Replacing side chains in a minibinder against an arrestin-like protein

The target is an arrestin-like N-terminal domain-containing protein from the Terrabacteria group.

Target sequence: MARADIRITLRDQPEGEDLLAFHPGEVVQGYVEILPHEDLQCRHVFARLRWQTEGRGDRDEGVGIEQDLFQGKLQSGLSRMFSFHLVVPDQPWSYAGHYVSIVWALEAMIDLPWSRDLRERMPVVIAPAWR

Starting binder sequence: MKMPESLLHLARELLRLLDDDDFSPEERPMIIEDIIQLLLKGGFPFDEVEEIIKEDVSEETLEEVVSEIVEILAKR

Predicted starting complex, target first:
Amino acid sequence: MARADIRITLRDQPEGEDLLAFHPGEVVQGYVEILPHEDLQCRHVFARLRWQTEGRGDRDEGVGIEQDLFQGKLQSGLSRMFSFHLVVPDQPWSYAGHYVSIVWALEAMIDLPWSRDLRERMPVVIAPAWR
Amino acid sequence: MKMPESLLHLARELLRLLDDDDFSPEERPMIIEDIIQLLLKGGFPFDEVEEIIKEDVSEETLEEVVSEIVEILAKR
Repeated sequence: MARADIRITLRDQPEGEDLLAFHPGEVVQGYVEILPHEDLQCRHVFARLRWQTEGRGDRDEGVGIEQDLFQGKLQSGLSRMFSFHLVVPDQPWSYAGHYVSIVWALEAMIDLPWSRDLRERMPVVIAPAWR
Repeated sequence: MKMPESLLHLARELLRLLDDDDFSPEERPMIIEDIIQLLLKGGFPFDEVEEIIKEDVSEETLEEVVSEIVEILAKR
């Protein structure tokens, strides 16, 4: 059983058959909903955009931007909502390659002392407005 | 300009593999495209990509990469 249910909701989800797509400088807005199944003492609750490489070569990764949404106790059984706004970084841009890709995700993370972080991720694409 | 330095390092790692003949003839144009695109997507201006690659590969490999750059430019 998961220690909490985490859900990410975007205010203005882009319409498209593939992926949620955003442009550098755009503001991604939404909220993180957390339903804890036990009391959680959070050092931080983050919303962040992060990237990593996939494929050949050493994996690389980074946090493009993050927002600290909450510190303190989340009470078992009590759902909480935290709004976020993230300015999309200028780089790197998403890339779907033959052997190497650059992939981005919108992530909600609960940072806990003395235990593993709790995470929920939503794949996104970051590219300039024009193809 | 802030290119993630690790993307530059990854591009150079892949160039070394290319120069060491670690790819088949069919794979080479595809990995070359990926290397070029890693640099561009990481924020390197187009006119600096060739200069970076020039110093890291043999003359034979450089000619191959330059040919792919020309093809990429012809498509845009």

All structures and binding effects described here are computed predictions rather than measurements.

The first candidate changes the binder's serine 6 to histidine and glutamate 27 to methionine. These replacements are predicted to impair binding severely. In the starting design, Ser6 hydrogen bonds to target Asp60, and Glu27 to target Tyr99. The candidate has no reliable modelled position on the target, so loss of those bonds is only a possible cause. The starting design remains the best design so far, and each candidate is built on it until one does better.

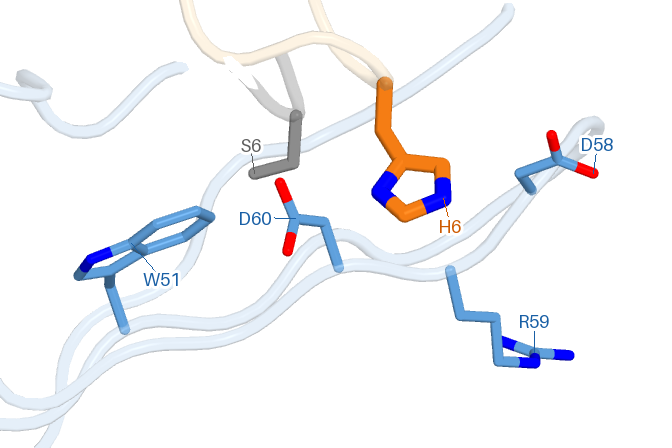
Binder serine 6 to histidine near target Trp51 and Asp60, with the old side chain gray, the new one orange and target residues blue. Dashes in these pictures mark polar contacts in a single prediction; the text counts only contacts that most of the models share.

The predicted outcome of changing leucine 14 to isoleucine and glutamate 27 to aspartate is a large loss of binding. Binder Leu14, in the first helix, rests against target Arg56, while Glu27 reaches target Tyr99 from the second helix. Both replacements conserve chemistry, yet no dependable complex emerges, which suggests that branching or reach matters. Neither is kept.

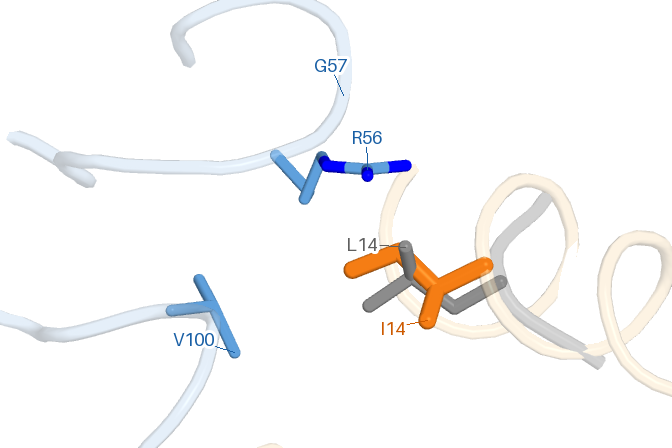
Binder leucine 14 to isoleucine, beside target Arg56, Gly57 and Val100.

If glutamate 13 is changed to aspartate and glutamate 27 to proline, binding is expected to be badly compromised. Binder Glu13 lies against target Gly57 and hydrogen bonds to the backbone of target Asp58. Aspartate might fall short of that backbone, and proline tends to disturb helices, but the candidate's placement is too uncertain to check either idea. Both are dropped.

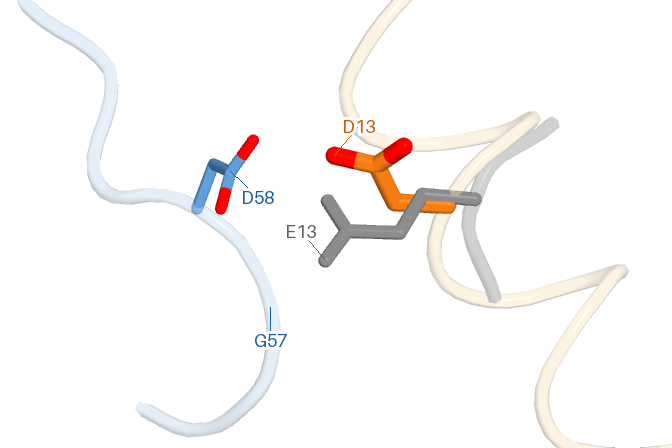
Binder glutamate 13 to aspartate, with target Gly57 and Asp58.

When introduced together, leucine 38 to glutamate and lysine 41 to arginine sharply weaken predicted binding. Binder Leu38 covers the hydrophobic target residues Val100 and Ile102, and Lys41 lies along target Trp93 and Tyr95. No convincing bound arrangement is found, and the pair is discarded. Burying a charge at position 38 is a plausible cost, though arginine may also contribute.

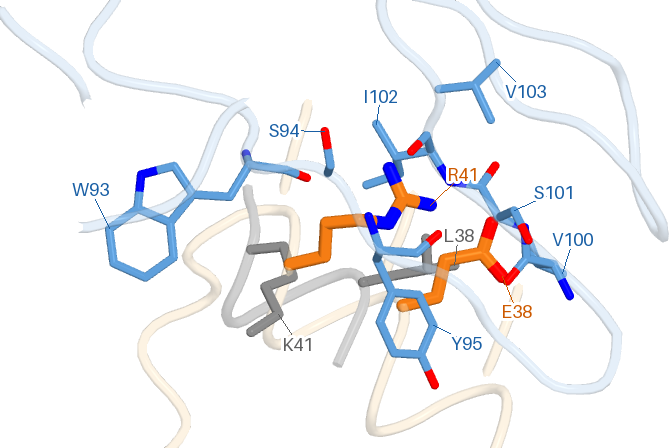
Binder leucine 38 to glutamate and lysine 41 to arginine, overlaid on the earlier design's pose near target Trp93, Tyr95, Val100 and Ile102.

For serine 6 to threonine with aspartate 34 to serine, the computed outcome is a steep loss of engagement. Binder Asp34 hydrogen bonds to target Tyr95 and to the target backbone at His98, Tyr99 and Val100. A carboxylate suits a loop that offers backbone amides, and a short, neutral serine probably cannot stand in for it. This remains an inference, because position 6 also changes and the new contacts are unresolved. Neither replacement carries forward.

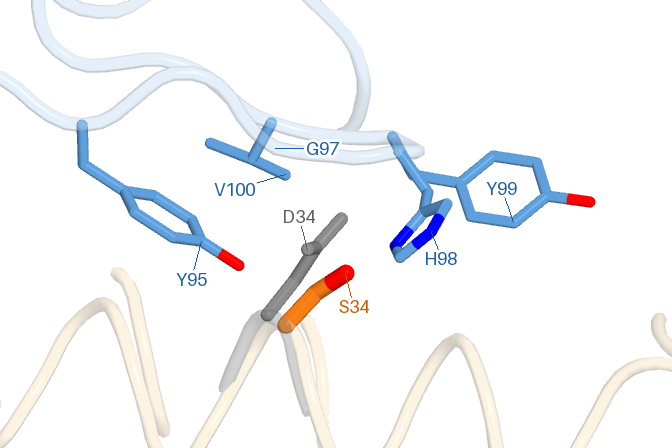
Binder aspartate 34 to serine, overlaid on the earlier design's pose beside target Tyr95, His98, Tyr99 and Val100.

With leucine 10 changed to alanine and glutamate 27 to glutamine, binding is expected to suffer. Binder Leu10 fits against target Thr53 and Gly57, whereas Ala10 touches target Asp60 and bonds to it through the binder backbone. Nearby, binder Glu13 settles against target Asp58 but loses its hydrogen bond there and its contact with target Gly57. Since Gln27 preserves the contacts with target Tyr99, the missing leucine bulk seems the likelier cause. The starting design stays.

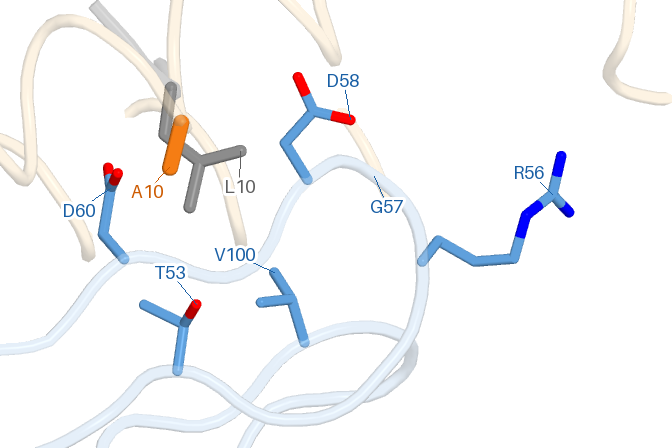
Binder leucine 10 to alanine, among target Thr53, Gly57 and Asp60.

Introducing leucine 14 to glutamine and lysine 41 to methionine greatly impairs modelled binding. The first puts a polar amide where leucine meets target Arg56, and the second removes a charge beside target Trp93 and Tyr95. The binder can no longer be placed with confidence, so contacts cannot show which matters more. Both are set aside.

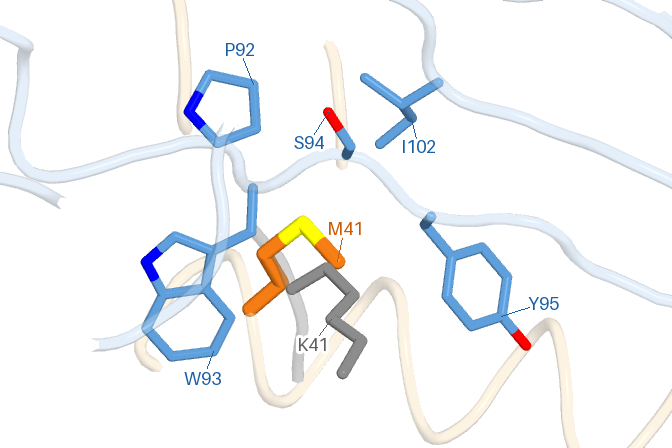
Binder lysine 41 to methionine, near target Trp93 and Tyr95.

The predicted result of leucine 7 to valine and glutamate 33 to lysine is much poorer engagement. Binder Leu7 sits in a hydrophobic patch formed by target Trp51, Pro92 and Ile102, while Glu33 only grazes target Tyr95 and His98. Valine may be too short for that patch, but without a trustworthy complex the charge reversal cannot be excluded. The candidate is not retained.

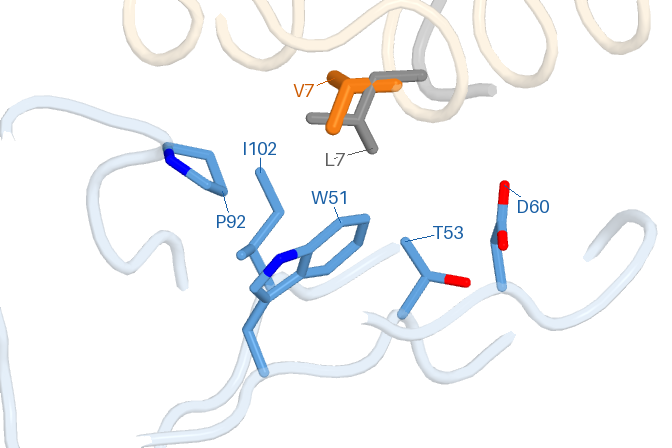
Binder leucine 7 to valine, with target Trp51, Pro92 and Ile102.

If serine 6 is changed to lysine and leucine 7 to valine, binding is again expected to fall sharply. Binder Lys6 touches target Asp60 without serine's hydrogen bond. Val7 still meets target Trp51 but no longer reaches Pro92 or Ile102, although binder Pro4 picks up a contact with target Pro92. Two poor candidates now share Val7, which casts suspicion on the shorter side chain without isolating it. The best design so far is unchanged.

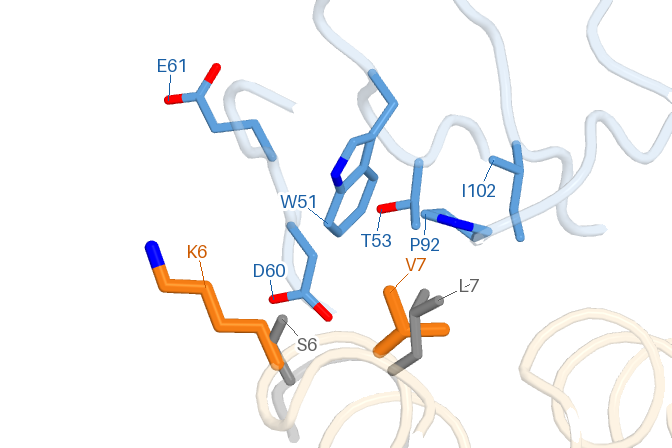
Binder serine 6 to lysine and leucine 7 to valine, near target Trp51, Asp60, Pro92 and Ile102.

In combination, methionine 30 to leucine and glycine 42 to proline strongly impair predicted binding. Binder Met30 leans on target His98 and Tyr99, and Gly42, at the end of the second helix, hardly contacts target Gln91 and Pro92. Proline could distort the backbone where glycine allows it to turn, but no credible complex is available to confirm this. Neither replacement is adopted.

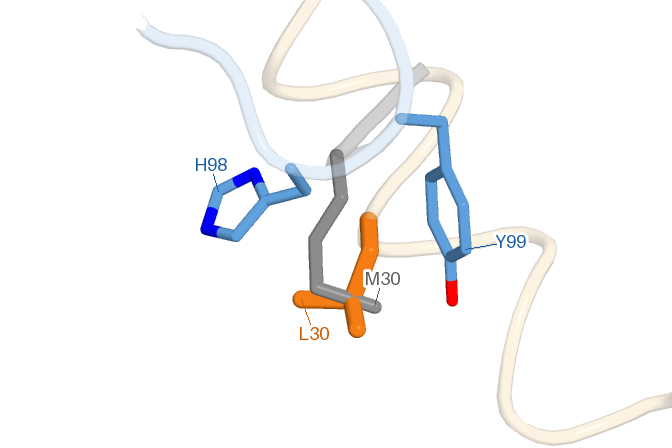
Binder methionine 30 to leucine, beside target His98 and Tyr99.

The computed outcome of glutamate 13 to glutamine and lysine 41 to asparagine is an improvement in binding. Binder Glu13 holds a negative charge close to target Asp58. Neutral Gln13 keeps the hydrogen bond to that residue's backbone and adds one to its side chain, plausibly turning repulsion into attraction.

Binder Asn41 gives up lysine's contact with target Tyr95 and nestles against target Pro92, Trp93 and Ile102. It hydrogen bonds to the Trp93 backbone, and its own backbone bonds to target Gln91. Binder Met3 now meets target Trp51, Gln91 and Pro92, taking over contacts from binder Pro4 and Leu7. The credit cannot be divided, and both replacements carry forward in the new best design so far.

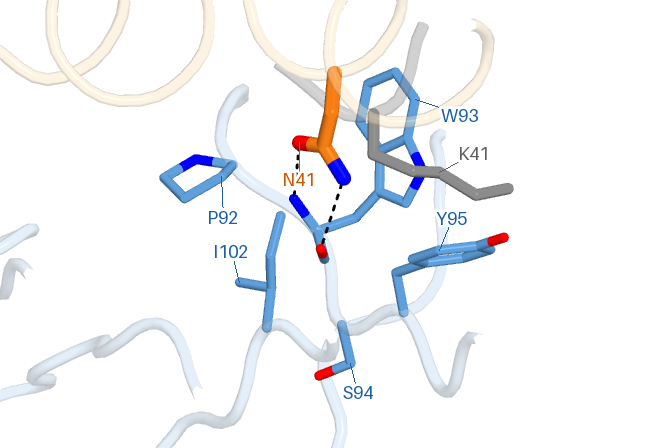
Binder lysine 41 to asparagine, among target Pro92, Trp93, Tyr95 and Ile102.

If serine 6 is now changed to lysine and aspartate 21 to glutamate, binding is expected to improve. Where serine offers a hydrogen bond, binder Lys6 forms a salt bridge with target Asp60. It also lies against target Trp51 and bonds to the backbone of target Glu61. In the binder's loop, Asp21 has no steady partner, but the longer Glu21 makes a salt bridge with target Arg56. Binder Leu7 regains target Trp51, while binder Glu27 loses its hydrogen bond to target Tyr99.

Complementary charges probably explain the gain. Lys6 also appears in the poor candidate with Val7, so a failed pair need not condemn both members. Lys6 and Glu21 join Gln13 and Asn41 in the best design so far.

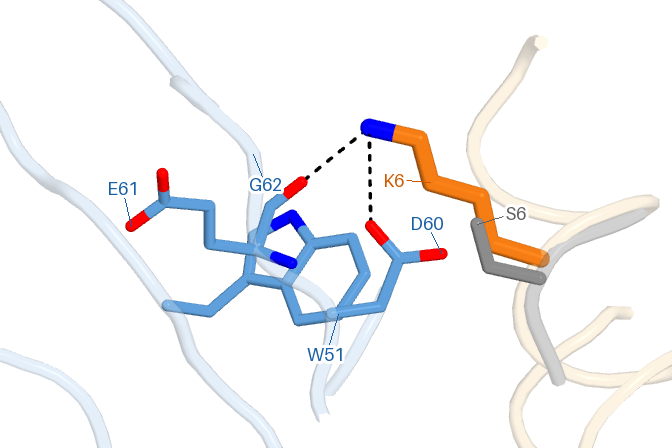
Binder serine 6 to lysine, with target Trp51, Asp60 and Glu61.

When introduced into this design, methionine 30 to tyrosine and asparagine 41 to tryptophan severely weaken predicted binding. Tryptophan may be too bulky for asparagine's place among target Pro92, Trp93 and Ile102, and tyrosine is less adaptable than methionine beside target His98 and Tyr99. Crowding is only a guess, as the bound geometry is uncertain. Both are rejected.

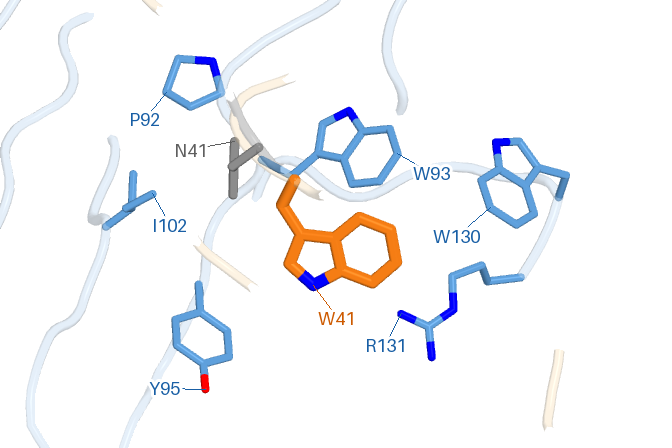
Binder asparagine 41 to tryptophan, near target Pro92, Trp93 and Ile102.

The predicted outcome of methionine 30 to asparagine and leucine 38 to valine is essentially no change in engagement. Binder Asn30 keeps target His98 but loses Tyr99, and Val38 leaves target Ile102 and only brushes Val100. Binder Leu10 also loses a contact with target Val100. Meanwhile, binder Leu40 gains contact with target Trp93 and a backbone hydrogen bond to target Gln91, which may compensate. With no clear gain, Met30 and Leu38 stay.

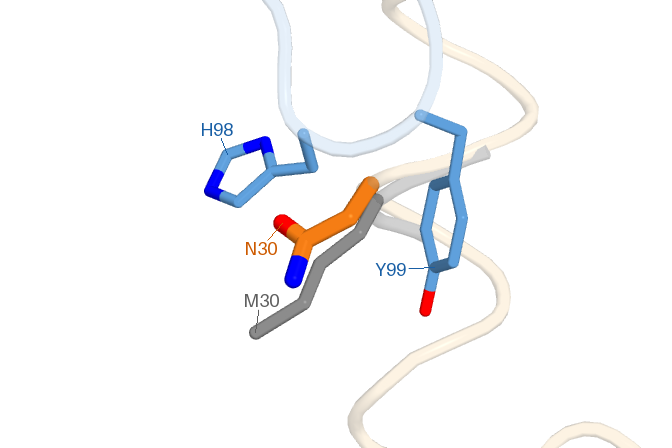
Binder methionine 30 to asparagine, beside target His98 and Tyr99.

Should leucine 7 change to glutamate and leucine 10 to proline, binding is expected to be heavily compromised. Binder Leu7 contacts target Trp51 and Ile102, and Leu10 contacts target Thr53, Gly57 and Val100. A charge against hydrophobic residues and a proline within the first helix could each explain why no reliable complex is obtained. Both leucines are kept.

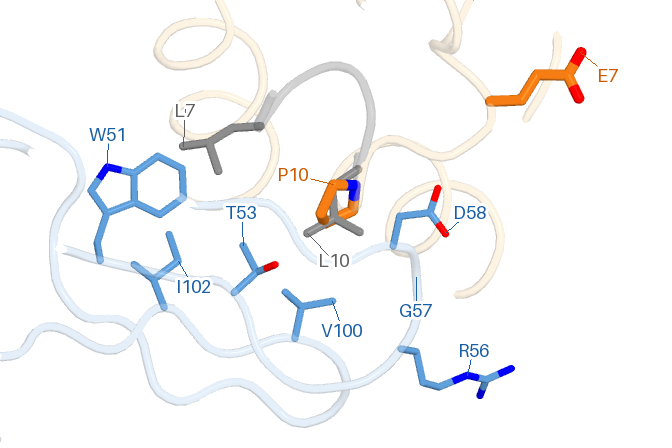
Binder leucine 7 to glutamate and leucine 10 to proline, near target Trp51, Thr53, Val100 and Ile102.

Made together, lysine 6 to glutamate and glutamate 33 to glutamine impair modelled binding. Binder Glu6 still touches target Asp60, but the salt bridge is gone, as are the contacts with target Trp51 and Glu61. Binder position 33 stays at the fringe of the interface, so the loss probably comes from position 6, where an acid now faces another acid. The best design so far stands.

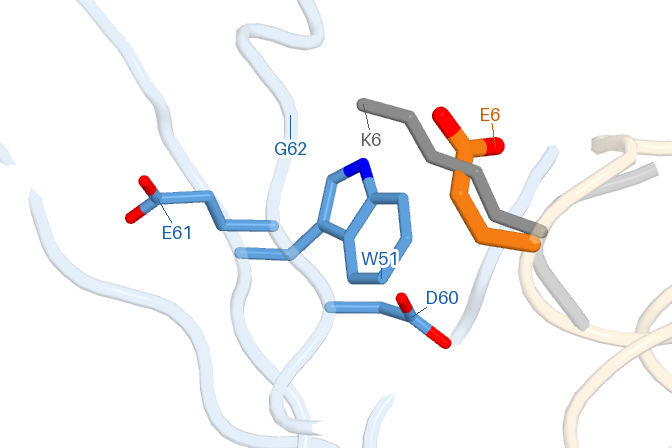
Binder lysine 6 to glutamate, with target Trp51, Asp60 and Glu61.

For leucine 14 to tryptophan with methionine 30 to leucine, the predicted outcome is a large loss of binding. Binder Trp14 stays against target Arg56 but trades target Val100 for Tyr99, while Leu30 retains only target His98. The salt bridges from binder Lys6 and Glu21 disappear, as does the contact between binder Leu10 and target Val100. A new hydrogen bond from binder Glu33 to target His98 apparently cannot offset this. The large ring may shift the whole interface, although Leu30 also features in an earlier poor candidate. Neither is kept.

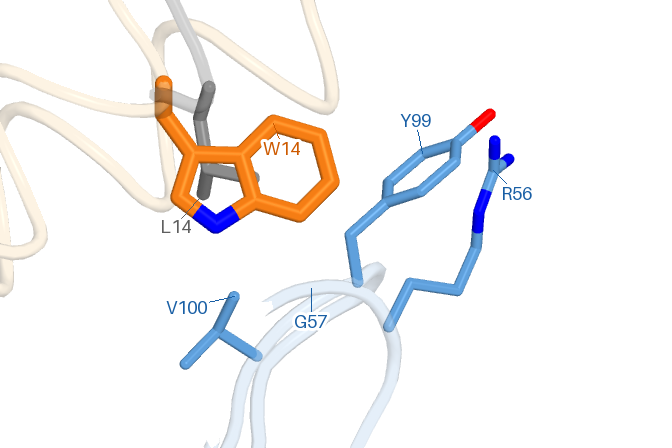
Binder leucine 14 to tryptophan, among target Arg56, Tyr99 and Val100.

The best design overall carries serine 6 to lysine, glutamate 13 to glutamine, aspartate 21 to glutamate and lysine 41 to asparagine. Its interface is modelled with confidence, and its predicted binding is far better than that of the starting design.

Final sequence: MKMPEKLLHLARQLLRLLDDEDFSPEERPMIIEDIIQLLLNGGFPFDEVEEIIKEDVSEETLEEVVSEIVEILAKR

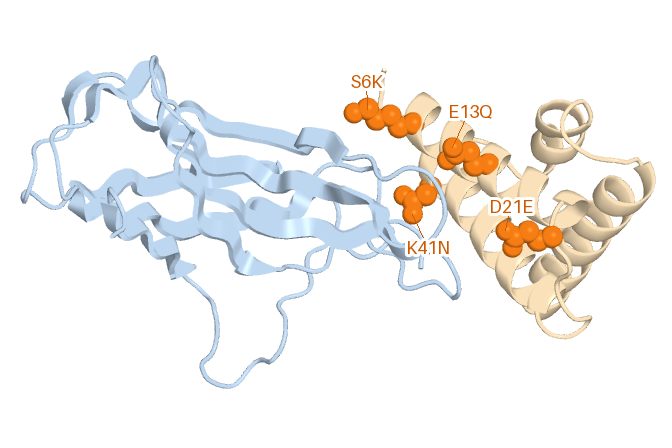
The final complex, with the target pale blue, the binder pale orange and the side chains that differ from the start as orange spheres.

Against this target, the predictions favor a hydrophobic centre bordered by well-matched polar groups. Binder leucines 7, 10, 14 and 38 cover the surface around target Trp51, Thr53, Val100 and Ile102, helped by binder Met3, while binder Asp34 anchors the target stretch from Tyr95 to Val100. Around them, the favored residues, which arrive in pairs, are a positive lysine at 6 for target Asp60, a neutral amide at 13 for target Asp58, a long acid at 21 for target Arg56 and a compact amide at 41 for the backbone of target Trp93.

The predictions disfavor acids facing the target's aspartates or its hydrophobic patch, prolines in the helices, shorter side chains at binder positions 7, 10 and 34, and large aromatic rings at 14, 30 and 41. Smaller residues at 30 and 38 are tolerated together but bring no gain. Because every candidate combines two replacements, each preference at a single position remains an inference.